# Pairing a minibinder with the edge of VapC

The site on the halobacterial ribonuclease VapC poses a mixed chemical problem. An exposed strand offers backbone hydrogen bonds, while the surrounding surface interleaves aspartates with an arginine and small hydrophobic patches. A binder has to fit all of these while paying to strip water from charged groups.

Target sequence: MGGCQTSVLVDIDRGGVDGKVAALDEAGRHAISIVTVTELRLGVDLQYERGTDRHQQAIDDLDRLLPRFDVLPISRPVATTAATIIATLRQAGRPLDDLHDAYIAATARTRDLPVLTANVDHFDRIDDLRVVDWETF

Starting minibinder, 82 residues: SEEERALAFFRRFFARHGAAEFLRSPEDITPTVRGGGRVRVRLGPDFLAAQRALDSPEARRRIMRILLEAMRELRDEVRAAQ

In silico complex, binder last:
């Protein structure tokens, strides 16, 4: 394996990650926010009834996926930056639909990482951010 | 336009690093630049195929590092200009 540098912060939505993650492995080391882990598990728990084989299969799929990433925490600088992002957009009359985007953006700004996402519009209003559009990847 | 200027910036940056062949046509990278240091790129299929075709992981990572550094420099320019 190459070096241990984190190159991008991946914004994985609840809809899936399969082929794009494989392409990322060839491009370098990747990270996700801890809030993305929450969102992925939330998607599983909302879609599948606990105690069923389908729910267990989805959990197993996550257990295979997550070790491929560095999972970045919400540190105090990240939390502080996220609050400023949320407040700024709210005060401009353009609040975020989902607070997890603020934490992803704050992590990216704090760590000086680009965000790789299929949901580029979620981040268009957030200053000081590099975004790579994953849609056509 | 701002998009044309950003494209020219990426093409010069890649050429400077010996990677001009990765940005041969306008569809290889589609940048969007806004005030406040907002830089977005969309990578075209030919860019991705060419990067994937490189014969070592180090070479593939080098191309992505060039892209990410170009984005950092452009963000810094846009931030400084406001």
């Amino acid at each position: 394996m190459g070096g241990c540098q984190t190159s991008v912060l991946v914004d994985i939505d609840r809809g899936g990650v399969d082929g794009k993650v494989a392409a990322l492995d060839e491009a370098g080391r990747h990270a996700i926010s801890i809030v993305t882990v929450t969102e992925l598990r939330l998607g599983v728990d909302l879609q599948y009834e606990r105690g069923t084989d389908r729910h267990q299969q989805a959990i197993d799929d996550l257990d295979r996926l997550l070790p491929r990433f560095d999972v970045l925490p919400i540190s105090r600088p990240v939390a502080t930056t996220a609050a400023t992002i949320i407040a700024t957009l709210r005060q401009a009359g353009r609040p975020l639909d989902d607070l997890h985007d603020a934490y992803i953006a704050a992590t990216a700004r704090t760590r000086d990482l680009p965000v790789l996402t299929a949901n580029v519009d979620h981040f268009d209003r957030i200053d000081d951010l590099r975004v790579v559009d994953w849609e056509t990847f | 336009s701002e998009e044309e200027r950003a494209l020219a910036f990426f093409r010069r940056f890649f050429a400077r690093h010996g990677a001009a062949e990765f940005l041969r046509s306008p569809e290889d990278i589609t940048p969007t630049v806004r005030g406040g240091g907002r830089v977005r790129v969309r990578l075209g299929p030919d860019f991705l195929a060419a990067q994937r075709a490189l014969d070592s992981p180090e070479a593939r990572r080098r191309i992505m590092r060039i892209l990410l550094e170009a984005m950092r420099e452009l963000r810094d320019e846009v931030r400084a200009a406001q």

The structures and outcomes here reflect how a predictive model sees the interface, and none comes from a laboratory measurement.

The binder's second strand pairs with target residues Leu129 to Asp133, and its second and third helices lie alongside. Each round modifies the best design so far, called the parent. Substitutions are always in the binder.

## The paired strand and the helix beside it

Round 1 changes Val39 to Ile, at a strand position whose backbone hydrogen-bonds to target Leu129 and Val131. The substitution is likely a setback for binding. Both backbone bonds persist, and binder Arg60 gains contact with target Glu26, so the contacts do not explain the loss. The starting design remains the parent.

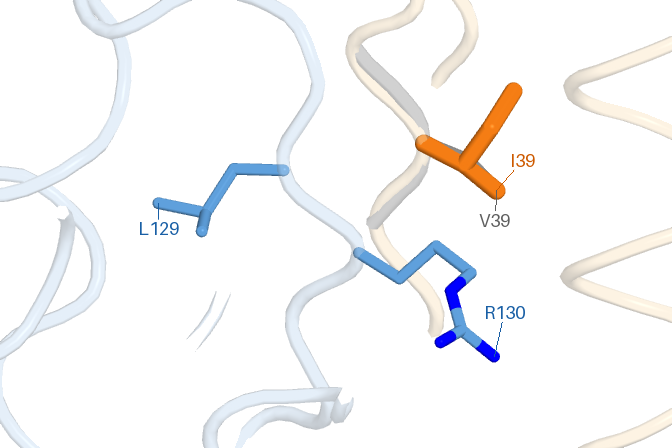
Val39 to Ile near target Leu129 and Arg130, with the old side chain gray, the new one orange and target residues blue. Dashes in these pictures mark polar contacts in a single prediction; only those that persist from model to model count as bonds in the text.

Round 2 combines Pro57 to Ser with Met64 to Ile in the third helix, where the original residues only graze target Glu26 and Ala27, respectively. The predicted effect on binding, judged against the parent, is a reduction. Ser57 stays peripheral, while Ile64 packs against target Leu24 and Ala27. The added contact does not rescue the pair, and neither substitution can be singled out.

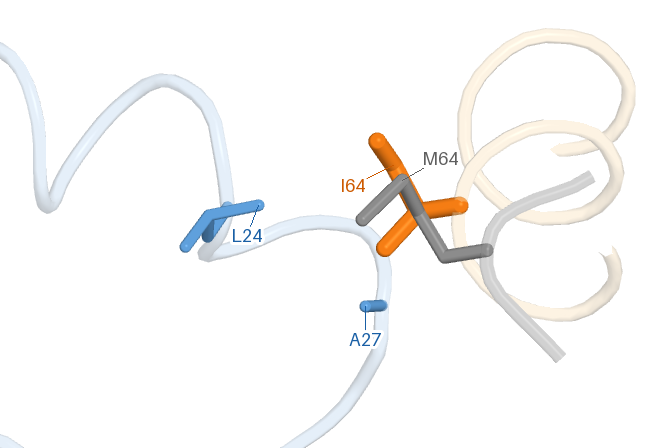
Met64 to Ile beside target Leu24 and Ala27.

Round 3 changes Leu68 to Phe and Met71 to Trp. Leu68 rests on target Ser7 and Pro114 and has a hydrogen bond involving backbone with Arg130, while Met71 lies against Arg130 and Val132. As a result of the pair, much of the predicted affinity is lost. The model finds no reliable placement for the binder. Two aromatic rings may be too bulky where the helix meets the target strand.

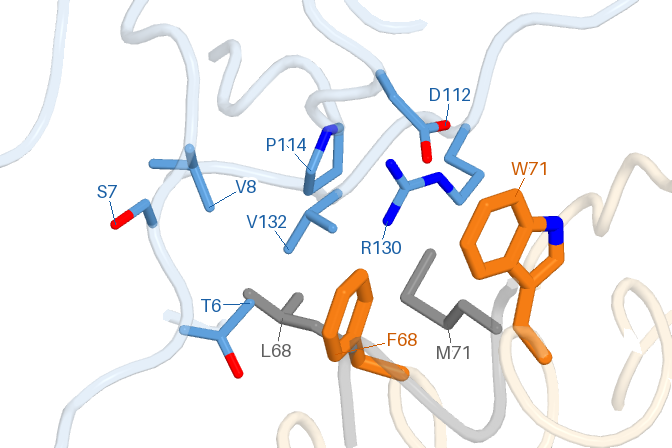
Leu68 to Phe and Met71 to Trp among target Ser7, Pro114, Arg130 and Val132.

Round 4 changes Arg40 to Ile. This strand arginine lies across target Val120 and Val131 and forms a salt bridge with Asp124. The variant's affinity probably sinks far below the parent's, and its docking becomes uncertain. Arginine supplies both a long aliphatic stem for the valines and a charged tip for the aspartate, which isoleucine presumably cannot match.

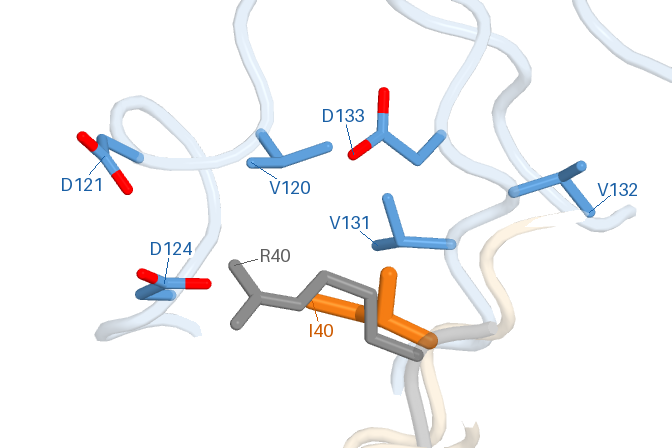
Arg40 to Ile, laid onto the parent's pose near target Val120, Asp124 and Val131.

## The loop before the strand and the helical contacts

Round 5 changes Gly37 to Ala in the loop entering the strand, where glycine makes a backbone hydrogen bond with target Leu129. The result is likely a better binder than the parent. Ala37 only brushes Asp128 and Leu129, and that bond is no longer seen. Binder Leu68 gains packing on target Val8, while binder Arg75 loses packing on Asp128. The contacts offer no clear cause, though alanine may restrict a flexible loop. This variant becomes the parent.

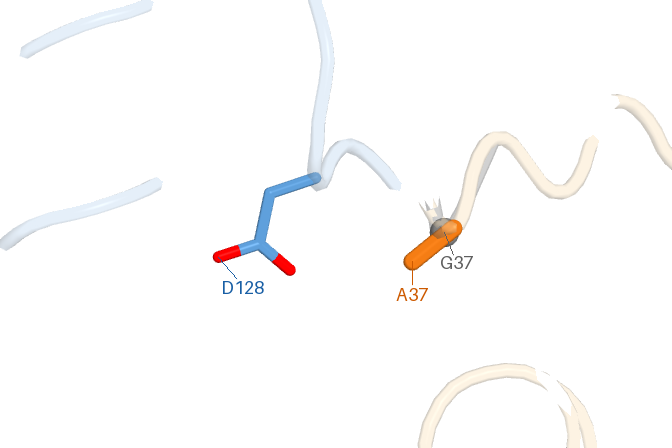
Gly37 to Ala next to target Asp128.

Round 6 pairs Arg34 to Asn with Leu48 to Glu. Arg34, on the first strand, has no persistent target contact, while Leu48, in the second helix, packs against target Thr136 and Phe137. The prediction is a much worse binder, with no dependable docking. A carboxylate against Phe137 is a plausible cause, but the Arg34 substitution could also contribute.

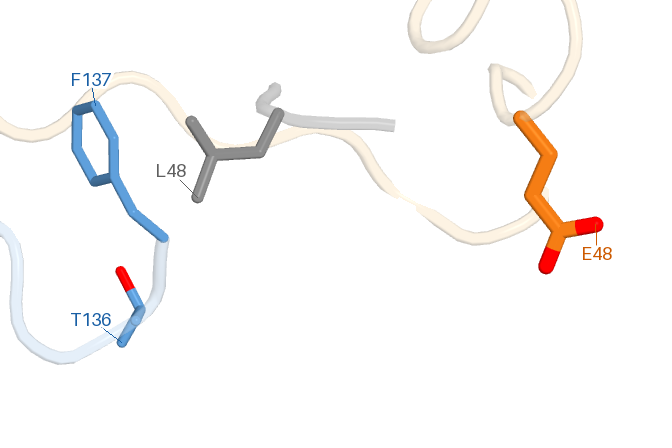
Leu48 to Glu, laid onto the parent's pose beside target Thr136 and Phe137.

Round 7 changes Arg61 to Met, where the third helix touches target Ala27 and Gly28. This is likely a setback. Methionine keeps the Ala27 contact but loses Gly28. Arginine's greater reach may matter here, as may its charge near an acidic surface.

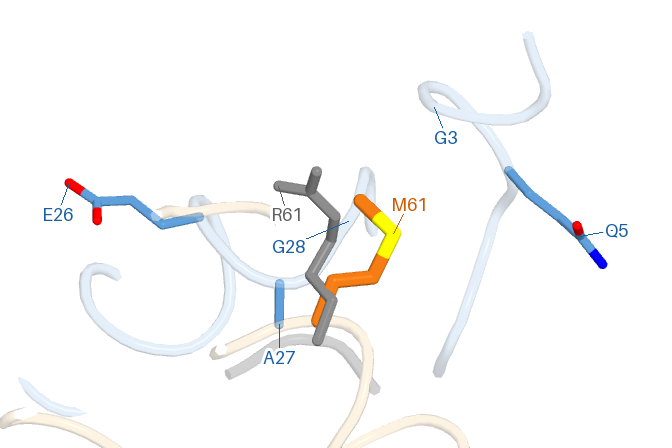
Arg61 to Met near target Glu26, Ala27 and Gly28.

Round 8 changes Arg72 to Leu. This third-helix arginine forms a salt bridge with target Asp112 and packs against Arg130, despite their like charges. The computed effect on binding is a large reduction. Leucine keeps the Arg130 packing, but the salt bridge disappears, as do binder Leu48's contact with Thr136 and Leu68's bond to Arg130. Pairing with Asp112 apparently outweighs any repulsion between the arginines.

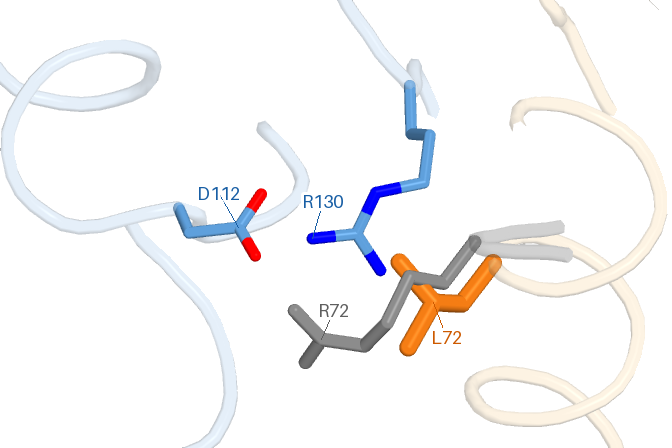
Arg72 to Leu beside target Asp112 and Arg130.

## The strand and its acidic rim

Round 9 returns to Val39 to Ile, now with Ala37 present and the valine still backbone-paired to target Leu129 and Val131. Predicted affinity is neither gained nor lost to any clear degree. Ile39 keeps the pairing and adds packing on Arg130. Meanwhile, binder Val41 loses contact with Val132, Arg42 its salt bridge with Asp133, and Leu68 its bond to Arg130. These changes may offset one another, and the parent keeps Val39.

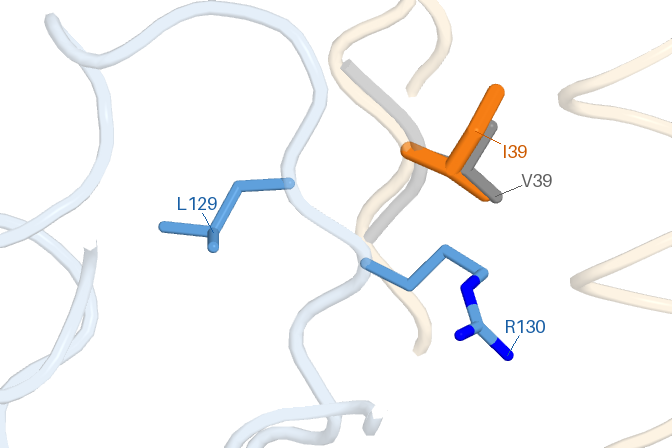
Val39 to Ile alongside target Leu129 and Arg130.

Round 10 changes Arg52 to Ile, at a second-helix position that only skims target Phe137. The variant's affinity probably falls well below the parent's. Ile52 makes no lasting target contact, and packing on Val132 shifts from binder Val41 to Leu43. These small changes do not explain so large a drop, which might instead involve helix stability or lost positive charge.

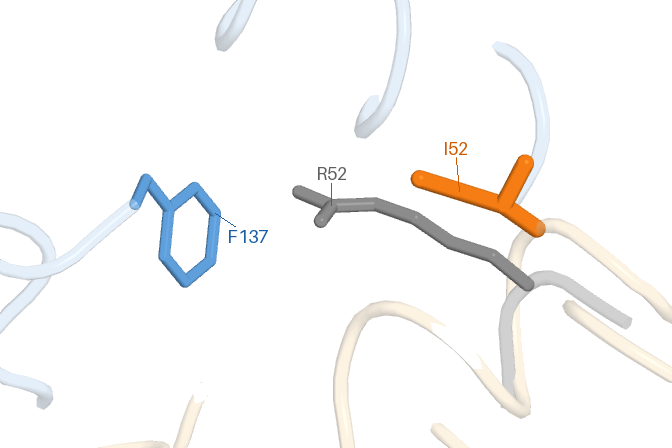
Arg52 to Ile near target Phe137.

Round 11 combines Arg38 to Glu with Arg72 to Phe. Strand residue Arg38 hydrogen-bonds to the backbone of target Asp124, packs on Ile126 and Asp127, and forms a salt bridge with Asp127. Arg72 pairs with Asp112 and leans on Arg130. The result is likely a far poorer binder than the parent, and the model cannot place it reliably. Both substitutions remove a salt-bridging group, and Glu38 would bring negative charge to an acidic loop, but their shares cannot be separated.

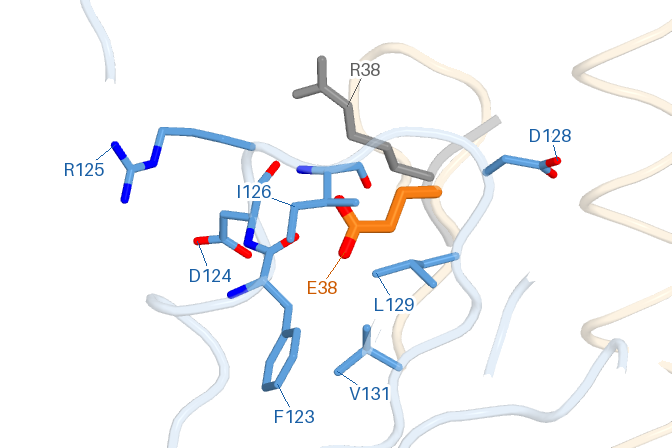
Arg38 to Glu, laid onto the parent's pose near target Asp124, Ile126 and Asp128.

Round 12 changes Arg72 to Ser, again replacing the side chain that meets target Asp112 and Arg130. The prediction is a worse binder. Serine still touches Arg130 and binder Arg60 picks up Glu26, but the Asp112 salt bridge is gone. The penalty is milder than with leucine, perhaps because a small polar group leaves the charged site better hydrated.

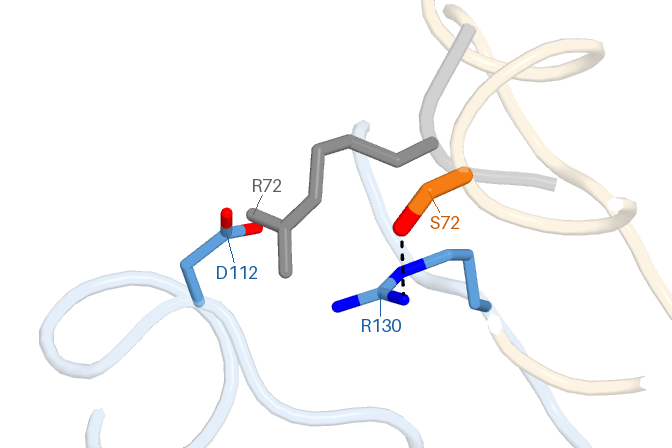
Arg72 to Ser beside target Asp112 and Arg130.

Round 13 changes Arg38 to Lys, where arginine engages the target's Asp124 backbone, Ile126 and Asp127. This is likely a major setback. Lysine makes only glancing contacts with Asp124, Ile126, Asp128 and Leu129. Binder Arg42 also loses its Asp133 salt bridge, and Leu48 its Thr136 contact. Since the charge is unchanged, the site seems to need arginine's reach and its flat guanidinium group, which can donate several hydrogen bonds.

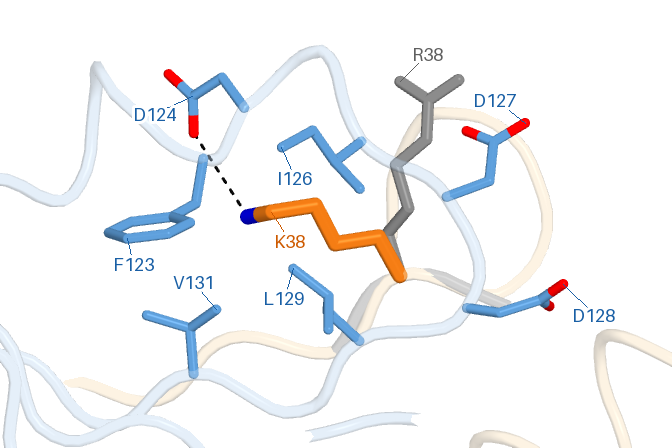
Arg38 to Lys near target Asp124, Ile126, Asp127 and Asp128.

Round 14 changes Arg79 to Met near the end of the third helix, where arginine forms a salt bridge with target Asp128. The expected effect on binding is a steep reduction. Methionine scarcely reaches Asp128, and binder Leu48 loses contact with Thr136. The ion pair probably anchors this end of the helix.

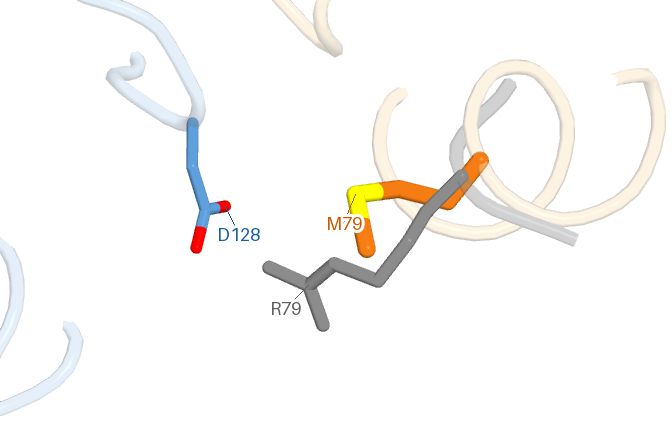
Arg79 to Met next to target Asp128.

## The strand's far end and the surface around target Arg130

Round 15 pairs Arg42 to Ala with Gln51 to Lys. Arg42 packs on target Asp133 and Thr136 and forms a salt bridge with Asp133, while Gln51, in the second helix, has no regular target contact. With both substitutions, predicted affinity is lost. Ala42 barely meets its former partners, and Lys51 only grazes target Asp25. The missing salt bridge is a plausible cause, although neither substitution is tested alone.

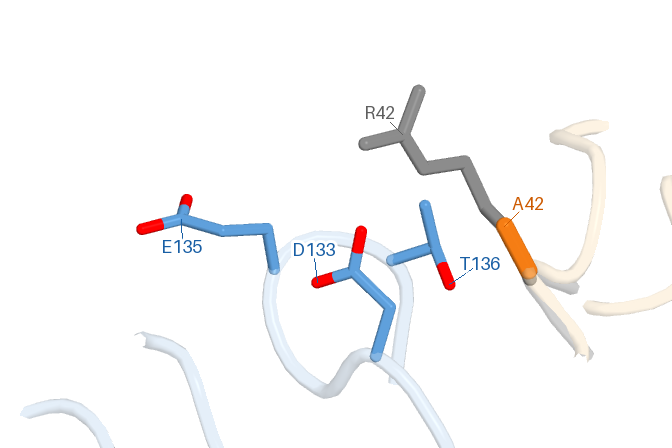
Arg42 to Ala near target Asp133, Glu135 and Thr136.

Round 16 makes Arg72 to Phe by itself, at the contact with target Asp112 and Arg130. The variant's affinity probably drops far below the parent's, and no trustworthy pose emerges. This substitution alone could therefore account for round 11. Like leucine and serine, phenylalanine cannot form a salt bridge with Asp112, and its bulk may add to the cost.

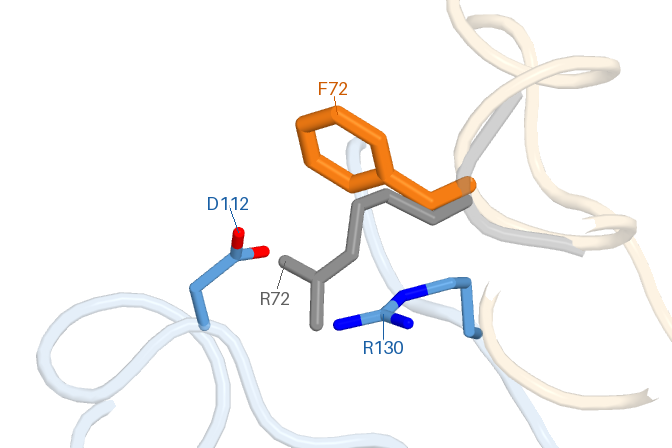
Arg72 to Phe beside target Asp112 and Arg130.

Round 17 combines Leu43 to Pro with Arg75 to Gln. Leu43 ends the strand, with a hydrogen bond involving backbone to target Thr136 and packing on Phe137. Arg75, in the third helix, forms salt bridges with Asp112 and Asp128 but sits against the like-charged Arg130. The result is likely a better binder than the parent.

Pro43 keeps its predecessor's contacts and adds Val132, which binder Val41 no longer packs against. Gln75 gives up the salt bridges and hydrogen-bonds to Arg130. Binder Arg60 gains Glu26, while Leu68 loses its bond to Arg130. Proline may stiffen the strand's end and glutamine may ease charge repulsion, but the gain can be credited only to the pair. Both are carried forward.

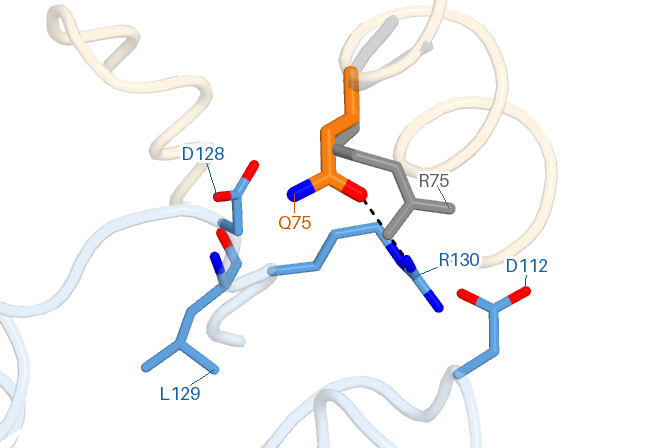
Arg75 to Gln among target Asp112, Asp128 and Arg130.

## What the target asks of a binder

The best design carries Gly37 to Ala, Leu43 to Pro and Arg75 to Gln. It is predicted to bind far better than the starting design, with a confidently modelled interface.

Final sequence: SEEERALAFFRRFFARHGAAEFLRSPEDITPTVRGGARVRVRPGPDFLAAQRALDSPEARRRIMRILLEAMRELQDEVRAAQ

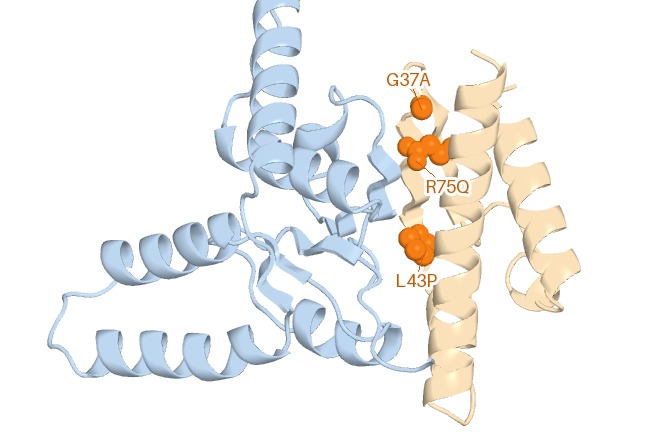
The final complex, with the target pale blue, the binder pale orange and the substituted side chains as orange spheres.

The predictions favor a paired strand flanked by well-placed arginines. Binder Gly36, Val39 and Val41 supply the backbone bonds along target Asp128 to Asp133. The strongest side-chain evidence supports Arg38 for the Asp124 backbone and Asp127, Arg40 for Asp124 and the nearby valines, Arg72 for Asp112, and Arg79 for Asp128. Arg52 and Arg61 are also worth keeping, as is Arg42 on weaker evidence.

Moderate hydrophobic side chains appear to suit the remaining patches: binder Pro43 and Leu48 around target Phe137, Leu68 on Ser7 and Val8, and Met71 on Arg130 to Val132. Alanine is favored at binder position 37, and neutral Gln75 beside target Arg130 is favored together with Pro43.

The predictions argue against trading the anchoring arginines for hydrophobic residues, substituting lysine for Arg38, or enlarging binder positions 68 and 71 to aromatics together. Ile39 offers no predicted advantage, and an acid at position 48 is suspect, though tested only in a pair.